The target is molybdenum cofactor guanylyltransferase from Gammaproteobacteria.

Target sequence: MTTNDFTAVILAGGAGRRLGGKDKGLVPYQGRCLIEYSLALTADCCCATLISANRNLATYATYGHPVIPDLVSSTTGPLSGLQACATSISTDKVLVVACDMPSLTTNLVVRLQRLLSEDGCDAAVYQQADTLQCSLFAIRQTCLSTLTPYLEGGQRSIKGWLQQQQLTIIPATNALAFQNCNTPADLISNL

Starting antibody Fv, with heavy (HC) and light (LC) chains each numbered sequentially: VH: EVQLVESGGGLVQPGGSLRLSCAASGFTVNYPISHWVRQAPGKGLEWVASINTGIGITSYADSVKGRFTISADTSKNTAYLQMNSLRAEDTAVYYCARYGVRVISGGIWVPSLEYWGQGTLVTVSS VL: DIQMTQSPSSLSASVGDRVTITCRASQSNSLYFAWYQQKPGKAPKLLIYSASSLQSGVPSRFSGSRSGTDFTLTISSLQPEDFATYYCQQSYSGLRYTFGQGTKVEIK

Computed backbone of the complex, before any changes:
């Protein structure tokens, strides 16, 4: 299976409330902005990358990929960003990754890609203990048509949306790979 | 006014080396990505190499991989193409190109290869 | 990498004719797809970006469209200054590029 079948969507549109309203993708971590780790990962694994962002659009555009803001009618949560990207995706499969996951590896992505390509599932996601790791998942493009009804029904969570798909769950054996930079403690430790 | 100016082309023997430069000026937003595209006499356009200094990645066409090295000096706003082990089939006009950013319907920001230099001729002949 | 098949390789047309050039891609991403015009001895000039968006300063007789993996450049009423070679282009992951082989448009 080739990675030519996948478009990546990097979710960088969050309000950053746990970081004092900062644009999380542009927060430095170990000498690089957080989104740069996800950009390097998607450059290895996908034939196209879309950046979902609602702030600093000119800055995100300097990475050389389309930057897509939320639709005017849908303005909250990471699935609003994925919804906005849907009409710009022409590949059969989609990789969705958060902008704050600097420890993700190519091998983790390739496992999801192989599952989606070789199994009969429409979506794949890792689970660590009892928690779905919704910061990284793969879906068939056809799943995207379910986003608008889901969001218009008042639901917002990635977990809830994935559980409505023909979903395969992979046990994650390395919890450190799925740690994100989500709290002031994660960032303040660098001061 | 945006300008890209290539230099460093010339006549070289097979197996030789040349270094091309592309000096950029007039950009109001400096994008970290530069490209080289070549055109052999009477032939079409062929992408050669790209560099993204923001994420530290280079990419090369298979025809030049291992022989050519793209680099950039962001302080001088200049991209370089080091060409080693040159062959007759590397004879071409070499263009540098840079992104412009456009906003399309829906507020989407897209990169496009808007800016091109005049080209510099490299001739590889005994 | 994305493979691009551009057709025709050349065509002849009269001033005022509608001209259509097609580029078939092995995969398509409209946001990364572009059309260029090149006149002899000159650098390529961007005509269409994101498959269908007209670059500033390009006449409105030029348009681009997509159906599946087929991309089309249309000149609605050919003018003498449109005598040129046209290239489609698509990128892979924003770092690798493929150009079509080109279409030479000659005016009868």
């Amino acid at each position: 299976m080739t990675t030519n079948d996948f478009t990546a969507v990097i979710l960088a549109g969050g309000a950053g409330r746990r970081l004092g309203g900062k644009d999380k993708g542009l927060v430095p971590y170990q000498g690089r902005c957080l989104i740069e780790y996800s950009l390097a990962l998607t450059a290895d694994c996908c034939c196209a990358t879309l950046i979902s962002a609602n702030r600093n659009l000119a800055t995100y555009a300097t990475y050389g990929h389309p930057v897509i803001p939320d639709l005017v009618s849908s303005t909250t949560g990471p699935l609003s960003g994925l919804q906005a990207c849907a009409t710009s995706i022409s590949t059969d499969k989609v990789l969705v990754v958060a902008c704050d996951m600097p420890s993700l590896t190519t091998n983790l992505v390739v496992r999801l890609q192989r599952l989606l390509s070789e199994d009969g599932c429409d979506a794949a996601v890792y689970q660590q203990a009892d928690t779905l790791q919704c910061s990284l998942f793969a879906i068939r493009q056809t799943c995207l048509s379910t986003l608008t009804p889901y969001l218009e029904g008042g639901q917002r969570s990635i977990k809830g949306w994935l559980q409505q798909q023909q979903l395969t769950i992979i046990p994650a054996t390395n919890a450190l790979a799925f740690q994100n930079c989500n709290t002031p403690a994660d960032l303040i430790s660098n001061l | 006014e945006v300008q890209l100016v290539e230099s460093g082309g010339g006549l070289v023997q097979p197996g030789g080396s040349l270094r091309l430069s592309c000096a950029a000026s007039g950009f109001t937003v400096n994008y970290p990505i530069s490209h080289w595209v070549r055109q052999a006499p009477g032939k079409g356009l062929e992408w050669v190499a790209s560099i993204n200094t923001g994420i530290g990645i280079t990419s090369y066409a298979d025809s030049v991989k291992g022989r050519f090295t793209i680099s950039a000096d962001t302080s001088k706003n200049t991209a370089y193409l080091q060409m080693n082990s040159l062959r007759a089939e590397d004879t071409a006009v070499y263009y540098c190109a840079r992104y412009g950013v456009r906003v399309i319907s829906g507020g989407i920001w897209v990169p496009s290869l808007e800016y091109w230099g005049q080209g510099t001729l490299v001739t590889v002949s005994s | 990498d994305i493979q691009m098949t551009q057709s025709p390789s050349s065509l002849s047309a009269s001033v005022g004719d509608r001209v259509t050039i097609t580029c078939r891609a092995s995969q398509s991403n409209s946001l990364y797809f572009a059309w260029y015009q090149q006149k002899p001895g000159k650098a390529p000039k961007l005509l269409i970006y994101s498959a269908s968006s007209l670059q500033s300063g390009v006449p409105s007789r030029f348009s681009g469209s997509r159906s599946g993996t087929d991309f089309t450049l249309t000149i609605s009423s050919l003018q003498p200054e449109d005598f040129a070679t046209y290239y489609c282009q698509q990128s892979y992951s924003g770092l690798r590029y493929t150009f079509g082989q080109g279409t030479k448009v000659e005016i009868k």

All structures and binding effects described here come from computer prediction rather than laboratory measurement.

The first variant is HC I108L + LC Q27R. HC Ile108, in CDR-H3, rests against target Ile68, and LC Gln27, in CDR-L1, hydrogen-bonds to the backbone of target Asn4. The model expects binding to fall, so the starting design remains the incumbent. Leucine still meets Ile68, but arginine only grazes Asn4 and Cys47, and the lost hydrogen bond may be the cost.

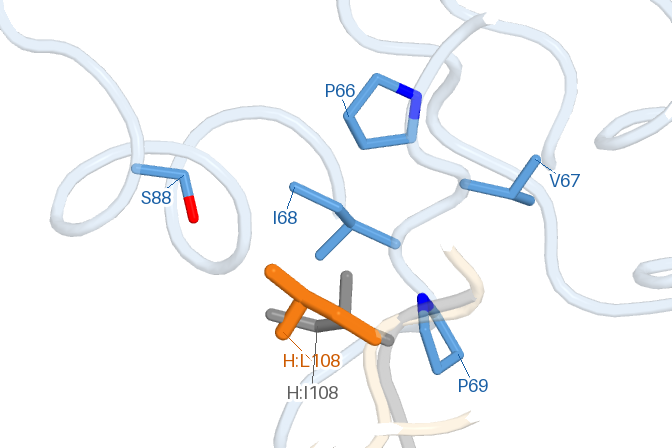
HC I108L near target Pro66, Ile68 and Pro69, with the old side chain gray, the new one orange and the target blue. In every panel, a dashed line is a polar contact in that particular model; the text follows the consensus of the predictions, so the two can differ.

Next is HC Y31I + G56D. HC Tyr31, in CDR-H1, lies against target Thr62, while HC Gly56, in CDR-H2, has no lasting contact. The predicted interface improves on the incumbent's, and both replacements are carried forward. Isoleucine keeps the Thr62 contact, and aspartate forms a salt bridge with target Arg32. The charge pairing is a plausible contributor, though neither replacement is tested alone.

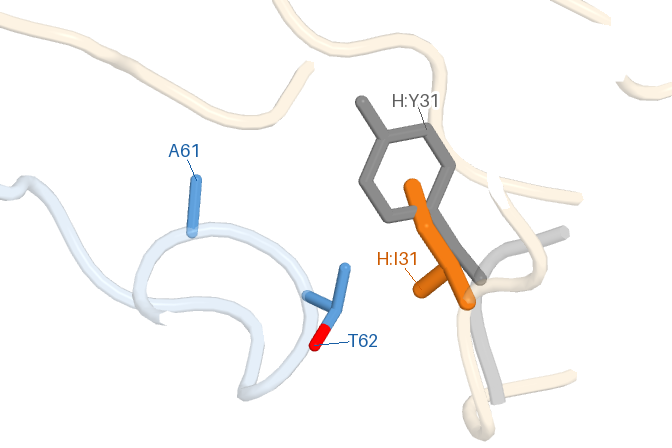
HC Y31I beside target Ala61 and Thr62.

In HC N30D + G107F, the original asparagine brushes target Thr62, and the CDR-H3 glycine brushes target Val67 and Pro69. Predicted binding is greatly diminished. The model cannot place this variant reliably, so its contacts offer no explanation. A bulky ring replacing glycine could crowd or reshape the loop.

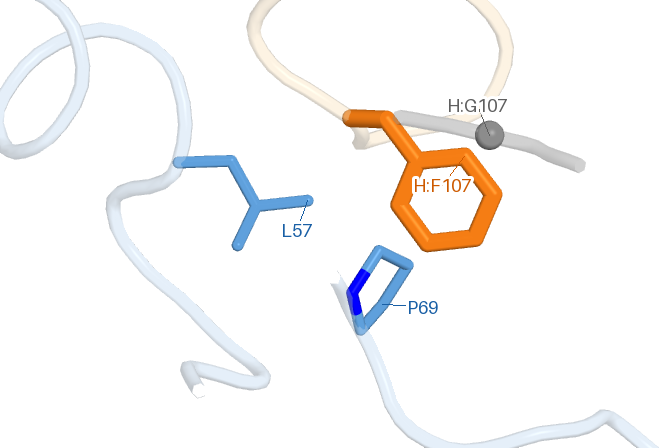
HC G107F near target Leu57 and Pro69, with the variant overlaid on the earlier design's pose.

HC P111S + LC Y92G alters both CDR3 loops, where HC Pro111 sits against target Gly64 and His65, and LC Tyr92 against target Cys47. If tested, it is expected to come out far behind the incumbent. The antibody docks differently, with serine at target Ala61 and Thr62 and glycine making no stable contact. Losing both rings probably costs packing and loop rigidity.

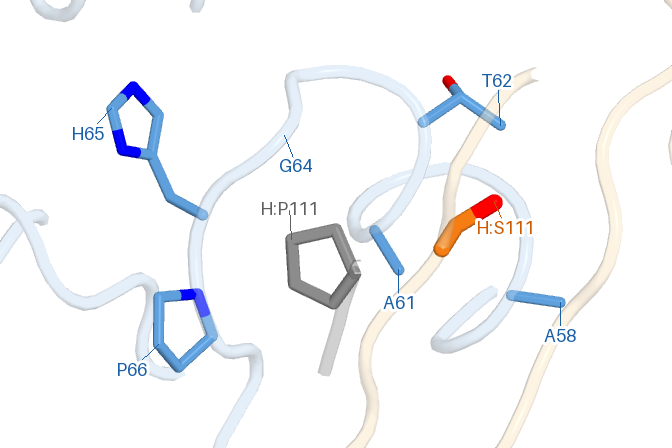
HC P111S with target Ala61, Thr62, Gly64 and His65.

LC Y32L + S93N follows. LC Tyr32 contacts target Ala48 and Pro66 and hydrogen-bonds to His65 and the Thr49 backbone. LC Ser93 lies against target Cys47, bonded backbone to backbone. The variant is predicted to bind more tightly and becomes the incumbent. Leucine keeps the packing but gives up the hydrogen bonds. Asparagine retains the Cys47 bond and adds others to Thr49 and the backbones of Thr42, Ala43 and Cys46. Its amide, both donor and acceptor, seems well suited to this exposed backbone.

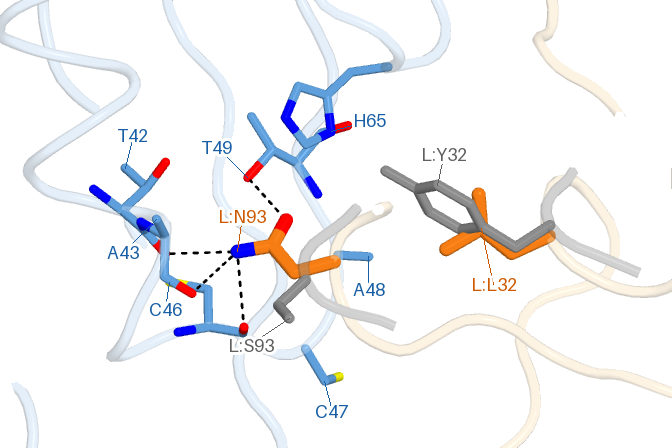
LC Y32L + S93N among target Thr42, Ala43, Cys46, Cys47 and Thr49.

HC W109F + LC N93Y replaces that asparagine along with a CDR-H3 tryptophan, which covers target Leu57, Ala58 and Ala61 and bonds backbone to backbone with Val67. Modelled engagement of the target wanes sharply. The smaller phenylalanine loses Ala61. Tyrosine lies against target Asn4, Cys46 and Cys47 but keeps only the Cys47 backbone bond, so both sites probably suffer.

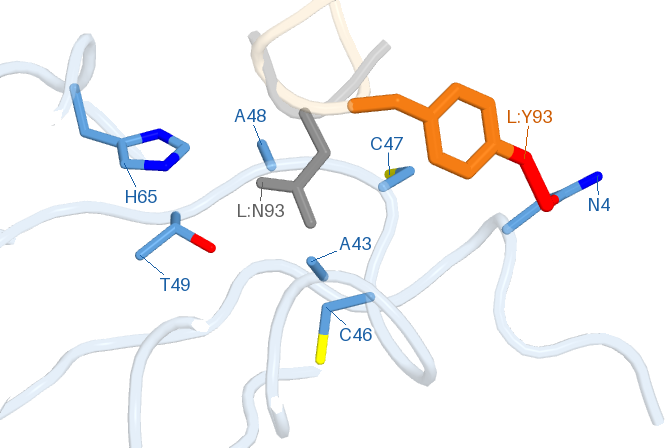
LC N93Y near target Asn4, Cys46 and Cys47.

LC N93Y + R96N pairs the same replacement of the hydrogen-bonding asparagine with a change at LC Arg96, which has no regular target contact. The model expects binding to fall steeply. Position 96 stays unengaged, and tyrosine bonds only to the target Cys46 backbone. With HC Trp109 intact, suspicion falls mainly on the lost amide.

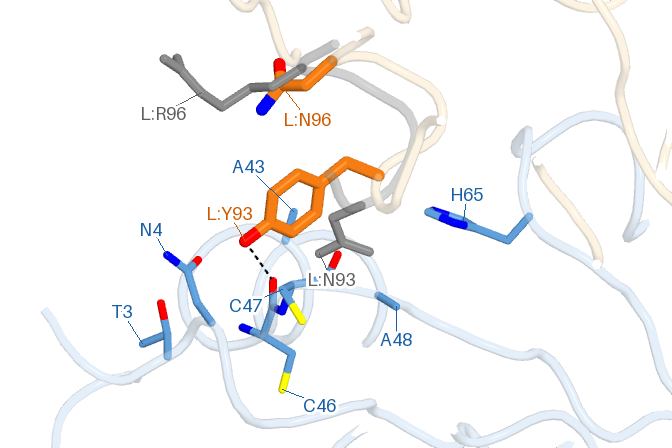
LC N93Y + R96N with target Asn4, Ala43, Cys46 and Cys47.

HC W109F + LC N93G again replaces the tryptophan over target Leu57, Ala58 and Ala61, and now removes the asparagine side chain altogether. The predicted interface is poorer than the incumbent's. Phenylalanine again misses Ala61, and glycine keeps just the backbone bond to target Cys47. The drop is smaller than with tyrosine in the same pairing, suggesting that ill-fitting bulk costs more than empty space.

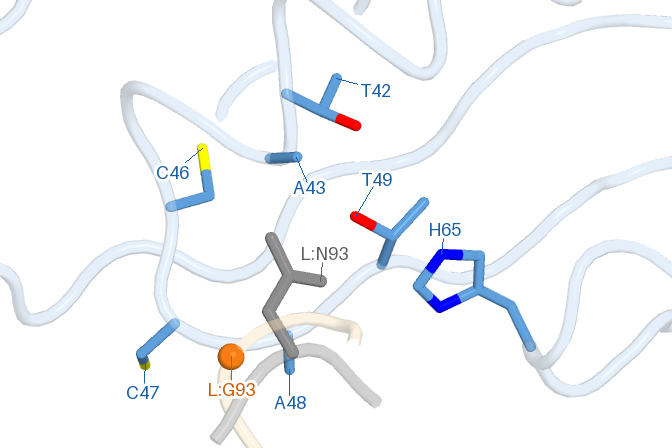
LC N93G beside target Ala43, Cys46, Cys47 and Thr49.

HC D56G + LC S28D reverts the aspartate paired with target Arg32 and replaces a CDR-L1 serine whose backbone bonds to target Ser90. Predicted binding is roughly preserved, and the incumbent stays. Glycine merely skims Arg32, while the new aspartate keeps the Ser90 bond and adds packing there. Either the salt bridge matters little or the other replacement offsets its loss.

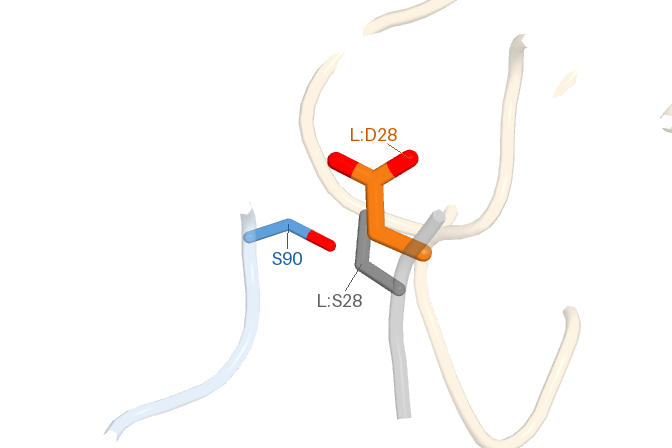
LC S28D beside target Ser90.

In HC I57V + LC R96W, the outgoing CDR-H2 isoleucine lightly touches target Ala40 and Ala43, and the arginine has no steady partner. This variant is expected to come out level with the incumbent and is not kept. Valine grazes Ala43 and tryptophan stays clear of the target, so both positions appear peripheral.

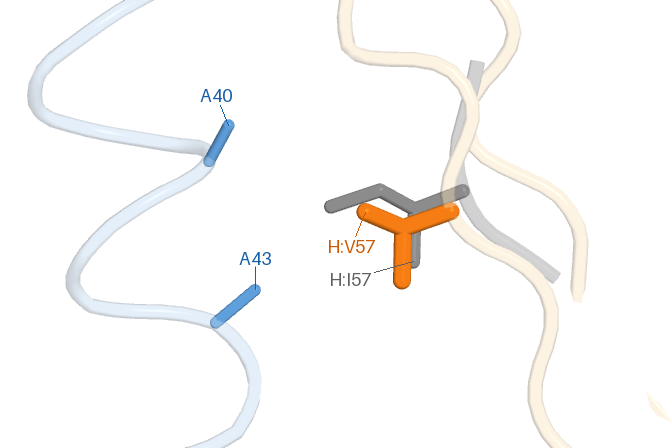
HC I57V near target Ala40 and Ala43.

HC G106A + LC N93V changes a CDR-H3 glycine just within reach of target Pro69, plus the asparagine bonded around target Cys46. The binder is predicted to be much looser. It shifts on the target, and neither new residue holds a contact. Valine's side chain cannot hydrogen-bond, which may release the light chain, though alanine could also disturb its own loop.

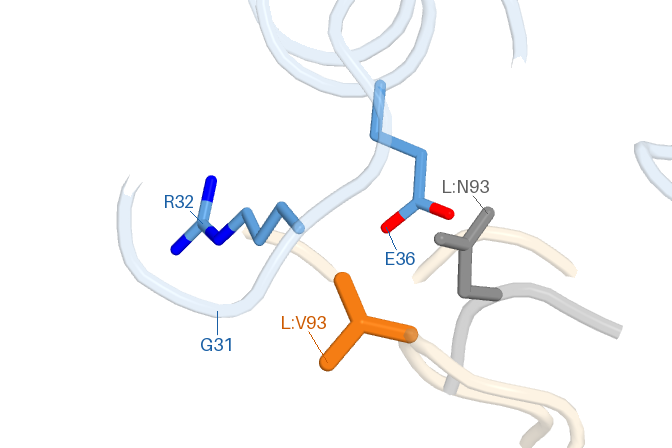
LC N93V near target Gly31, Arg32 and Glu36, with the old binder overlaid on the new pose.

LC Y92K + N93V replaces the tyrosine lying on target Cys46 and Cys47 together with the neighboring hydrogen-bonding asparagine. Modelled engagement weakens greatly. Lysine touches Cys47 and bonds to target Asn4. Valine nestles against Ala43, Cys46 through Thr49, and His65, yet retains only the Cys47 backbone bond. Nonpolar packing apparently cannot substitute for the amide's bonds.

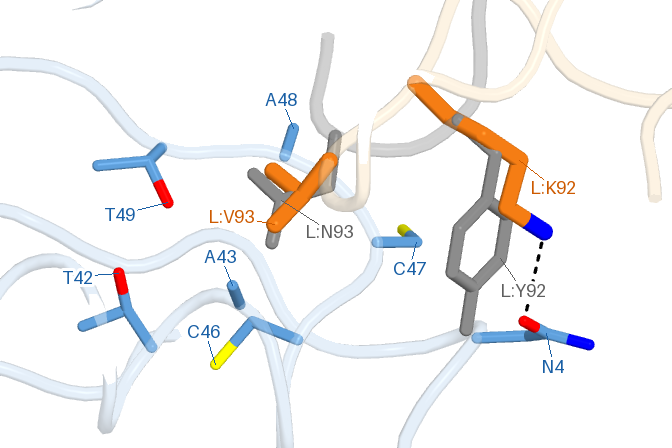
LC Y92K + N93V with target Asn4, Ala43, Cys46, Cys47 and Thr49.

LC Y92F + G94W changes that same tyrosine and a glycine at the fringe of target Gly64 and His65. The model expects binding to hold, leaving the incumbent in place. Phenylalanine keeps the Cys47 contact, so the hydroxyl seems dispensable. Tryptophan reaches target Ala43, but the heavy chain loses contacts with target Tyr63 and Pro66, perhaps cancelling any gain.

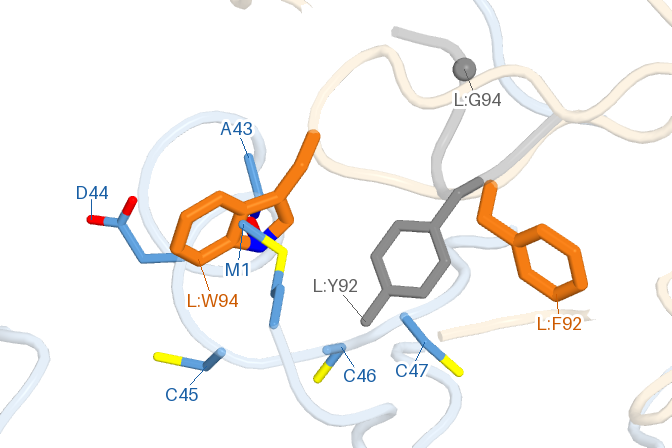
LC Y92F + G94W near target Ala43, Cys46 and Cys47, with the old binder overlaid on the new pose.

HC V103P + LC Y97A replaces two CDR3 residues, neither in sustained contact with the target. The predicted interface is better than the incumbent's, and both replacements are kept. Neither new residue engages the target. Elsewhere, HC Ile55 gains a backbone bond to target Arg32 and packing on Ala40, HC Val101 reaches target Ala58, and some other contacts lapse. The effect is presumably indirect, perhaps through loop shape.

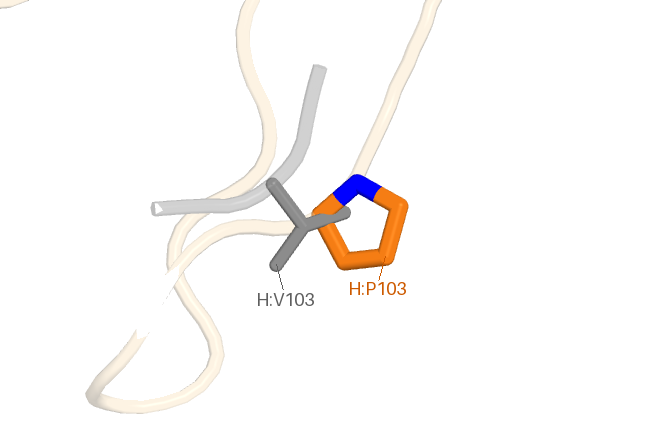
HC V103P, with no target residue near enough to be drawn.

The best design therefore carries HC Y31I + G56D + V103P and LC Y32L + S93N + Y97A. Its interface is modelled with confidence, and it is predicted to bind far better than the starting antibody.

Final sequence: VH: EVQLVESGGGLVQPGGSLRLSCAASGFTVNIPISHWVRQAPGKGLEWVASINTGIDITSYADSVKGRFTISADTSKNTAYLQMNSLRAEDTAVYYCARYGVRPISGGIWVPSLEYWGQGTLVTVSS VL: DIQMTQSPSSLSASVGDRVTITCRASQSNSLLFAWYQQKPGKAPKLLIYSASSLQSGVPSRFSGSRSGTDFTLTISSLQPEDFATYYCQQSYNGLRATFGQGTKVEIK

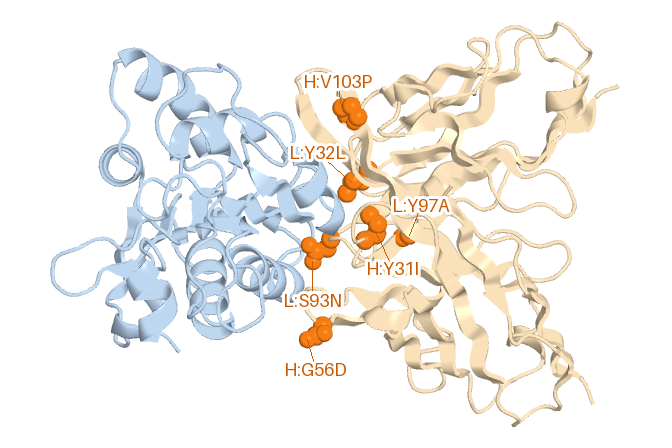
The final complex, with the target pale blue, the binder pale orange and side chains that differ from the start as orange spheres.

The predictions favor asparagine at LC 93, hydrogen-bonding to target Thr49 and the backbone of Ala43 and Cys46. Every variant replacing it with tyrosine, valine or glycine fares worse, although each carries a second change.

Elsewhere they favor mostly nonpolar packing: HC Ile31, Pro32 and Ile33 over target Thr62 and Tyr63, HC Ile55 against Leu39 and Ala40, HC Trp109 over Leu57 and Ala58, HC Pro111 on Gly64 and His65, and LC Leu31 and Leu32 on Pro66. Aspartate at HC 56 complements target Arg32 but may be optional, and proline at HC 103 with alanine at LC 97 appears to help from outside the interface.

On paired evidence only, the predictions discourage enlarging HC Gly106 or Gly107, shrinking HC Trp109, and giving up HC Pro111 or the aromatic ring at LC 92.